Mutations in a minibinder designed against a putative pyridoxine/pyridoxamine 5'-phosphate oxidase

The target was a putative pyridoxine/pyridoxamine 5'-phosphate oxidase from Rhodobacterales.

Target sequence: MNDPNDLQALLDEAWRQLTRGVADSRSPARYPTFATVAPDGTPEARTVALRGASRSQSVLEVHTDISTSKVVALQHNPKAAFHVWVPRADLQIRMTAAVEIQTGSDAEQKWDRVPEGSRVSYGTRPTPGTAISDAYAYEKPSDRERFAVLRCNLLGIDLLHLGAHHRRAEFIFENEWAGTWLAP

Starting binder sequence: SLKWVNVRITLEVELGDGRIPDASIDIEVAEEDIDMLVKAFAKMVEDENKALGAKVIRGSAEELR

Structure prediction before any mutation:
Amino acid sequence: MNDPNDLQALLDEAWRQLTRGVADSRSPARYPTFATVAPDGTPEARTVALRGASRSQSVLEVHTDISTSKVVALQHNPKAAFHVWVPRADLQIRMTAAVEIQTGSDAEQKWDRVPEGSRVSYGTRPTPGTAISDAYAYEKPSDRERFAVLRCNLLGIDLLHLGAHHRRAEFIFENEWAGTWLAP
Amino acid sequence: SLKWVNVRITLEVELGDGRIPDASIDIEVAEEDIDMLVKAFAKMVEDENKALGAKVIRGSAEELR
Repeated sequence: MNDPNDLQALLDEAWRQLTRGVADSRSPARYPTFATVAPDGTPEARTVALRGASRSQSVLEVHTDISTSKVVALQHNPKAAFHVWVPRADLQIRMTAAVEIQTGSDAEQKWDRVPEGSRVSYGTRPTPGTAISDAYAYEKPSDRERFAVLRCNLLGIDLLHLGAHHRRAEFIFENEWAGTWLAP
Repeated sequence: SLKWVNVRITLEVELGDGRIPDASIDIEVAEEDIDMLVKAFAKMVEDENKALGAKVIRGSAEELR
């Protein structure tokens, strides 16, 4: 029987789920909800694909089109949040991050590794969010200049485990991820 | 406590038209999850390239320093 008071075991499980999301399209962690704050203060959220996760660097990686509202938001406020619900693990993973937007030469190596069939995700015309005359009045050319990497430096991780007895823990970068139990 | 390792997962992929693209990912993972992730990555690559007739012939993992 696992020790229910082992904070690091809970954090281990969260990171196992995150790294699984990078390599497994069936994992719930593959498609987190990603929240930003628009320039006018409005909270915004959308699904993103998780492209990288490094526990040792405390970084998550997302790829996006530079012209999207999430990039506009991050240019004004670099703070973002992630939310993942993992049903099979009874685990909610919430994370806060400070985001560095990487474009051009800084994103070149990542662009080079994007499969050719996936490059159409970066270059939609007209730009995402533009009003169009009918449902398919757009094109999706591949456009390297629209490619952006969001390097998300994690500041906090809030884990809620909904087992027979609920557990909630907060881990923060400031204290080297030591962890604190919270009321769930 | 789990042992975390950096690995390169490499897939040998055959396309319906005979082209074989390089498919690899560098990832930091729990050591006990490596075999499962090789299989998951292979399935993902096949699904994402189904229209091209992609088949994974072999998958392997190499620990990085």

All structures and outcomes described here were predicted computationally, and none was tested by experiment.

In round 1, the L2->K + M44->H variant was predicted to bind far worse than the starting design. Binder L2, in the N-terminal loop, had rested against target D12 and R16, whereas lysine made no lasting contact. M44, on the binder's helix, had spread across target A23, D24, S25 and R30, and histidine reached only S25. Either loss of packing could have contributed. The starting design remained the baseline.

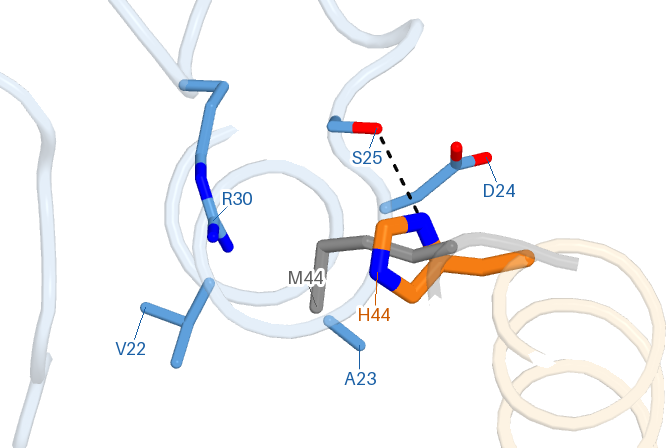
M44->H beside target A23, D24, S25 and R30, with the old side chain gray, the new one orange and target residues blue. The close-ups each come from a single predicted structure, whose polar contacts are dashed; the discussion ignores those that don't recur across predictions.

In round 2, the helix mutations F41->H + K43->R appeared beneficial to predicted binding. F41 had met target A23 backbone to backbone, while histidine packed against A23 and hydrogen-bonded to its backbone. K43 had lacked a stable contact, but arginine formed a salt bridge with target D24 and lay against R26, despite the nearby positive charges of R20 and R26. Elsewhere, binder D47 paired with target R26, I25 met target A23, and the backbone of binder S24 bonded to target R113. Both mutations entered the baseline, their separate contributions unknown.

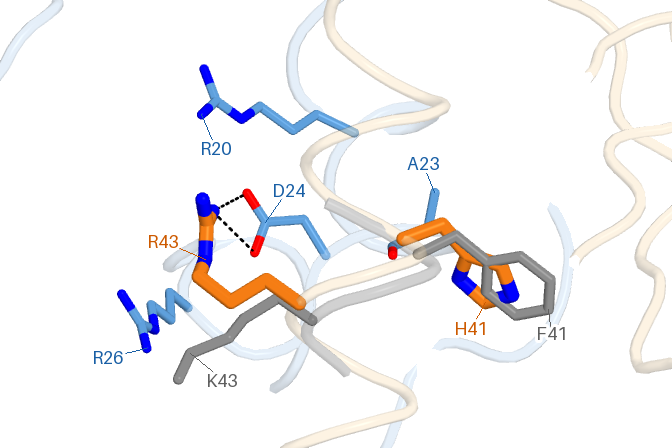
K43->R and F41->H with target R20, A23, D24 and R26.

In round 3, S24->T + M44->R compromised the predicted affinity. On the binder's second strand, threonine only grazed target R113, to which S24 had hydrogen-bonded. Arginine at 44 kept the packing on target S25 and R30 but left A23 and D24, and brought positive charge near R30 and R51, probably an unfavorable setting. Binder H41 also lost its hold on target A23.

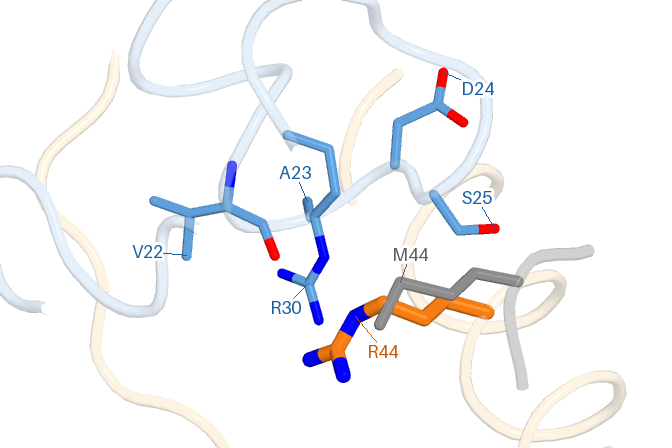
M44->R with target A23, D24, S25 and R30.

Round 4, L2->I + E28->K, was a large predicted regression from the baseline. The variant could not be placed reliably on the target, so its contacts were unknown. In the baseline, L2 packed on target D12 and R16, and E28, on the second strand, hydrogen-bonded to target S54 and S56 while lying against R55. Lysine cannot accept hydrogen bonds as a carboxylate does and might have been repelled by R55.

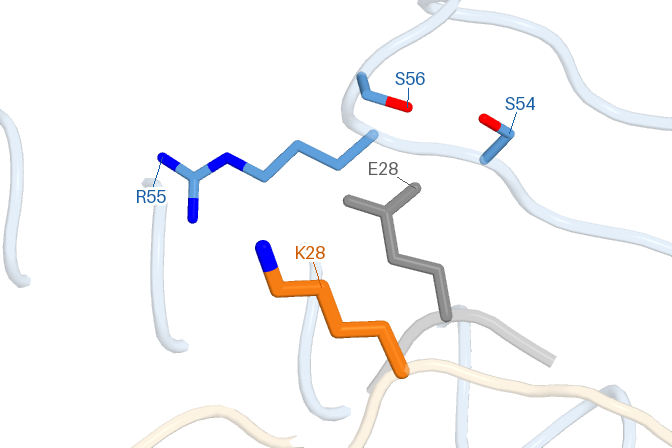
E28->K with target S54, R55 and S56.

In round 5, the computed outcome of E32->W + M44->Q was a loss of binding. On the binder's helix, tryptophan replaced the salt bridge from E32 to target R16 with packing alone. Glutamine hydrogen-bonded to the backbone of target D24 and S25 but no longer covered A23 or R30. Binder S24 and I25 also lost their contacts. The new hydrogen bonds apparently did not offset these losses.

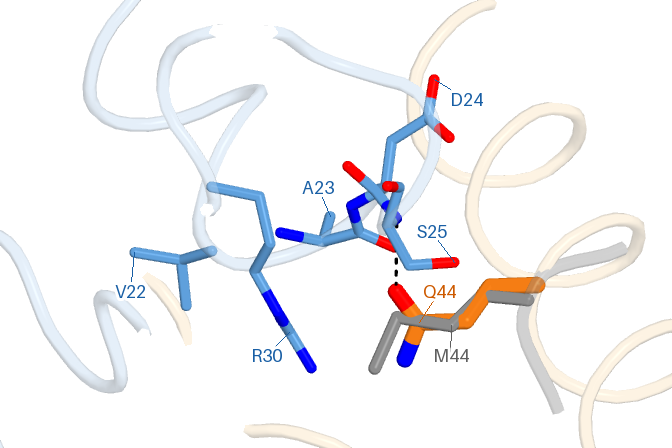
M44->Q with target A23, D24, S25 and R30.

In round 6, the I25->L + A40->F variant was modelled as a stronger binder than the baseline. On the second strand, leucine extended the contact with target A23 to include V22. On the helix, alanine had touched only target D24, whereas phenylalanine also lay against R20, although binder M36 lost its contact there. Wider nonpolar coverage plausibly explained the gain, since an aromatic ring can pack along an arginine side chain. Both mutations were carried forward.

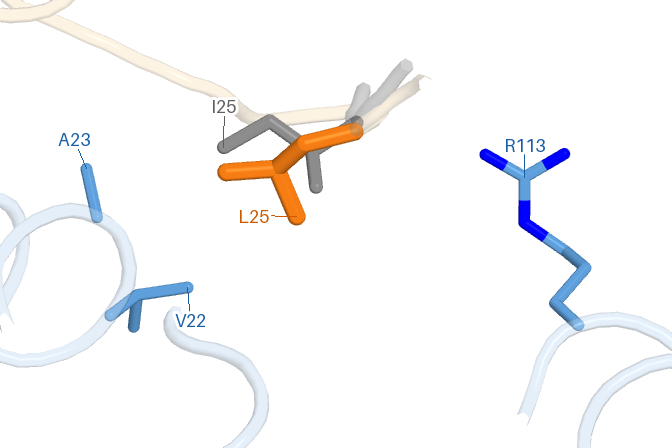
I25->L with target V22, A23 and R113.

In round 7, the L2->F + H41->R variant was predicted to bind worse. Phenylalanine retained target R16 but lost D12. Arginine still packed on target A23, but a bond between backbones replaced the histidine's hydrogen bond, and the new positive charge sat near target R30, where it may have been repelled.

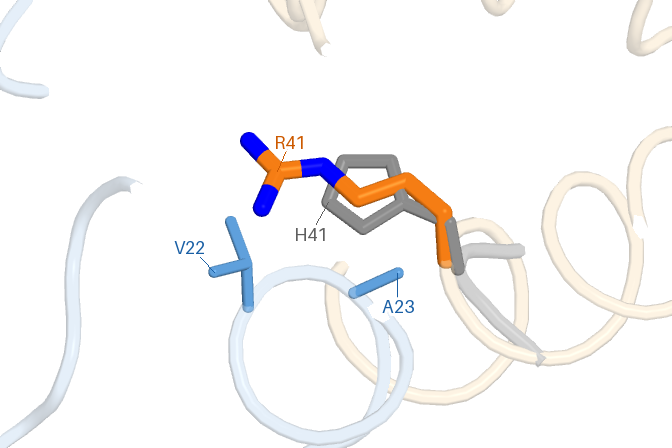
H41->R with target V22 and A23.

In round 8, V29->Q + H41->F appeared detrimental to modelled binding. On the second strand, glutamine exchanged valine's packing on target T19 for a hydrogen bond. Restoring phenylalanine at 41 left only the backbone bond to target A23. Binder M44 picked up A23, while L37 lost target R20. The result was consistent with a useful role for histidine, though V29->Q could also have been responsible.

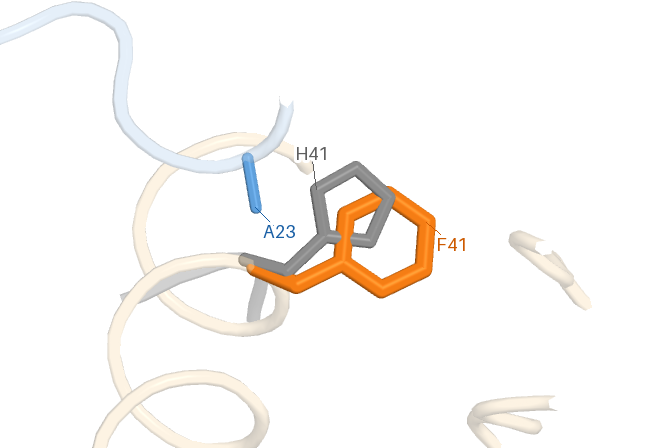
H41->F with target A23.

In round 9, L25->W + M44->W severely compromised the predicted affinity. Tryptophan at 25 left target V22 and A23 and merely brushed R113. At 44, it gave up methionine's packing on target D24, S25 and R30 for glancing contact with A23, R30 and R51. The hydrogen bonds from binder S24 to target R113 and from H41 to A23 also disappeared. One or both rings were probably too bulky to settle against this surface.

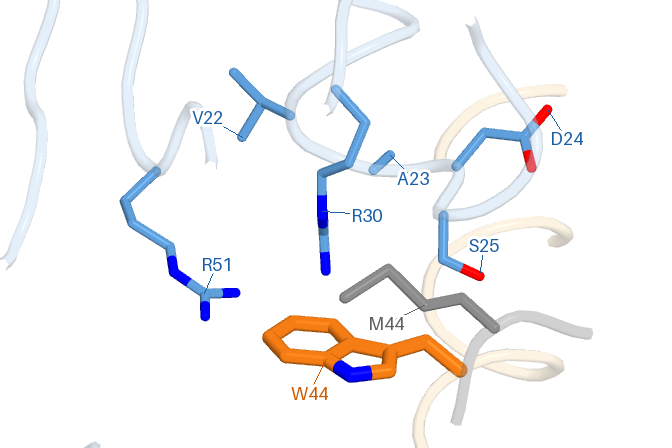
M44->W with target A23, D24, S25, R30 and R51.

Round 10, E28->Q + F40->Y, was a predicted step back from the baseline. Glutamine hydrogen-bonded to target S56 and the backbone of R55 and S56, but lost glutamate's charge, its packing and its bond to S54. Tyrosine kept the ring's packing and added a hydrogen bond to target R20. Binder H41 no longer packed on target A23, and E48 lost its salt bridge to target R30. These losses may have outweighed the added bonds.

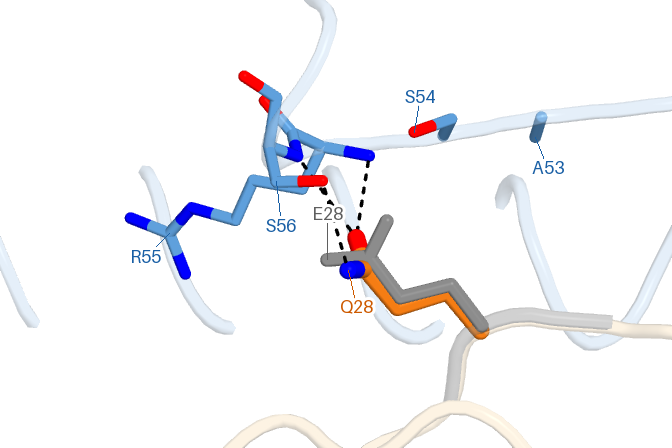
E28->Q with target S54, R55 and S56.

In round 11, the expected outcome of V29->L + D47->L was a large loss of binding. No dependable binding arrangement emerged. In the baseline, V29 packed on target T19, and D47, on the helix, formed a salt bridge with target R26. Leucine could not supply that charge pairing, and at 29 it replaced a residue well suited to a strand, but the cause remained uncertain.

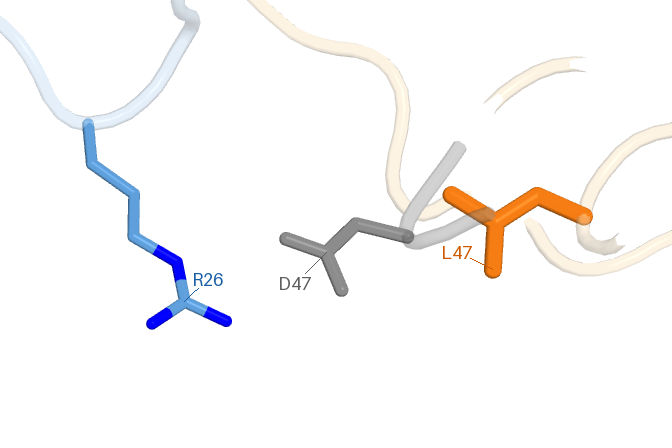
D47->L near target R26, with the variant laid onto the earlier design's pose.

In round 12, the F40->P + M44->D variant was modelled as a weaker binder than the baseline. Proline retained target D24 but lost R20, and may have strained the helix. Aspartate hydrogen-bonded to target S25 and turned methionine's packing on R30 into a salt bridge, while binder E48 gained a salt bridge to target R51. However, the aspartate also sat near the like-charged target D24, which possibly offset these gains.

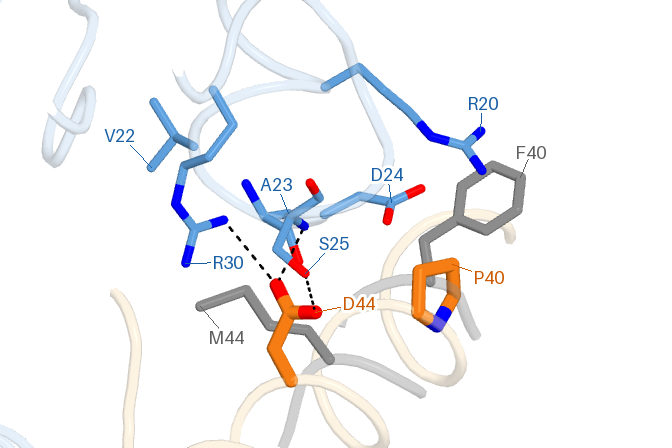
M44->D and F40->P with target R20, D24, S25 and R30.

In round 13, the H41->F + R43->E variant was predicted to bind less well. Phenylalanine again kept only the backbone bond to target A23, with binder M44 gaining A23 and L37 losing target R20. Glutamate paired with target R26 and removed the like-charge crowding, but gave up arginine's salt bridge to D24. With both mutated together, the preference at 43 could not be separated from that at 41.

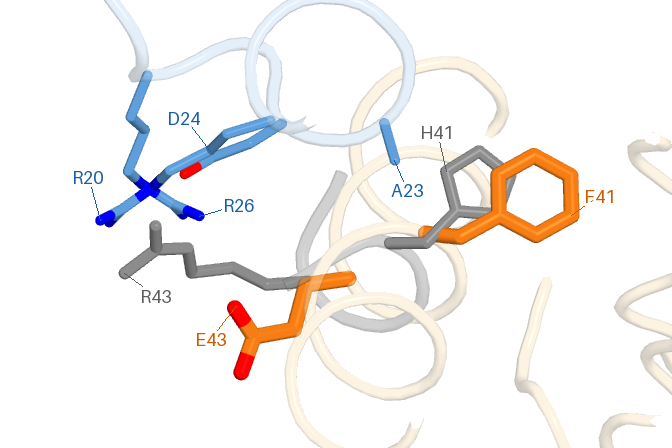
R43->E and H41->F with target R20, A23, D24 and R26.

In round 14, W4->T + E28->Q appeared strongly detrimental to predicted binding. W4, on the binder's first strand, had packed against target W15, R16 and R55, and E28 had engaged S54 to S56. The binder now adopted a different pose, with threonine against target P78 and glutamine just reaching Q75. Because E28->Q had retained its site in round 10, loss of the large tryptophan ring was the likelier cause of the move.

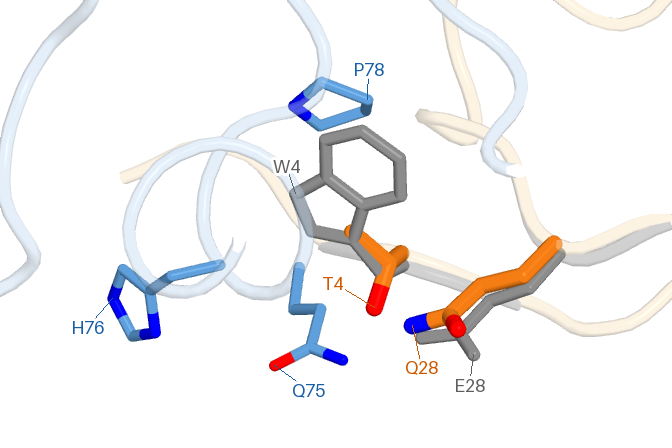
W4->T and E28->Q near target Q75, H76 and P78, with the old binder laid onto the new pose.

In round 15, A30->I + D47->P greatly reduced the computed affinity. On the second strand, isoleucine packed on target R16, which alanine had only skimmed, but binder L2 and W4 lost R16 and E28 lost its packing on target R55. Proline abolished the salt bridge to target R26 and could have distorted the helix.

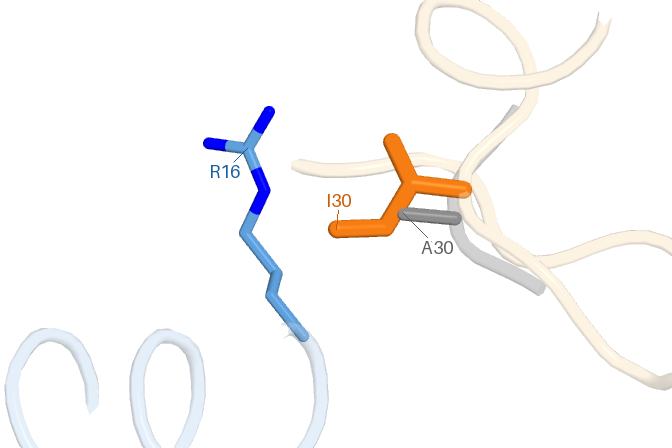
A30->I with target R16.

Round 16, L2->Y + A30->I, was a predicted regression from the baseline. Tyrosine kept target D12 but hydrogen-bonded to R16 where leucine had packed. Isoleucine again lay against R16, and binder W4 again lost that contact. The repetition suggested that a larger residue at 30 competed with W4 for the same arginine.

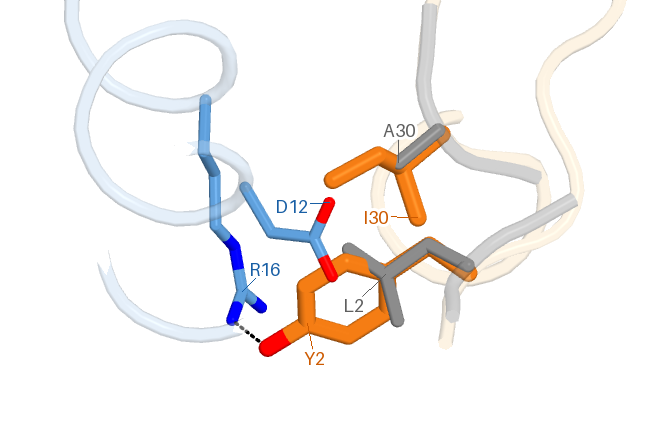
L2->Y and A30->I with target D12 and R16.

The best design overall came from round 6 and carried I25->L + A40->F + F41->H + K43->R. It was predicted to bind better than the starting design, with a confidently modelled interface.

Final binder sequence: SLKWVNVRITLEVELGDGRIPDASLDIEVAEEDIDMLVKFHARMVEDENKALGAKVIRGSAEELR

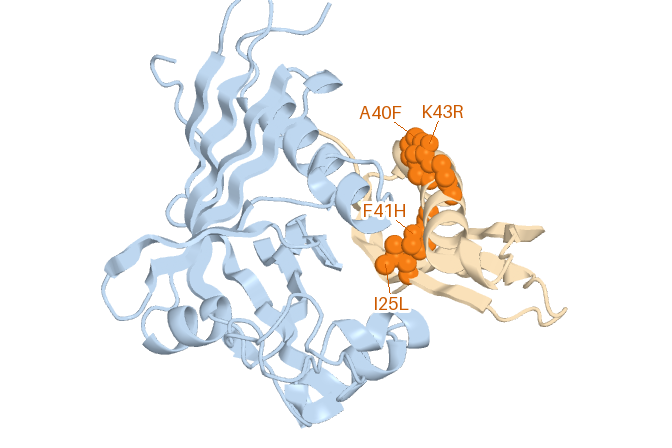
The final complex, with the target pale blue, the binder pale orange and side chains that differ from the start as orange spheres.

Because every mutation was made in a pair, the preferences at single positions remained inferences. The predictions favored nonpolar packing along the target's helical face: binder W4 against target W15, R16 and R55, L2 against D12 and R16, and L25, I27 and V29 over T19, V22 and A23. On the binder's helix, they favored L37 and an aromatic F40 against target R20, histidine at 41 bonding to the backbone of A23, and a flexible methionine at 44 across D24, S25 and R30.

Around this packing, the predictions favored acidic residues facing the target's arginines, with binder E32 and D33 at R16, D47 at R26 and E48 at R30. They also favored E28 bonding to target S54 and S56, S24 bonding to target R113, and R43 pairing with target D24. They disfavored variants that placed positive charge near target R30 or R55, shrank W4, enlarged binder A30, put tryptophans at 25 and 44, introduced proline into the helix, or traded established packing for new polar contacts.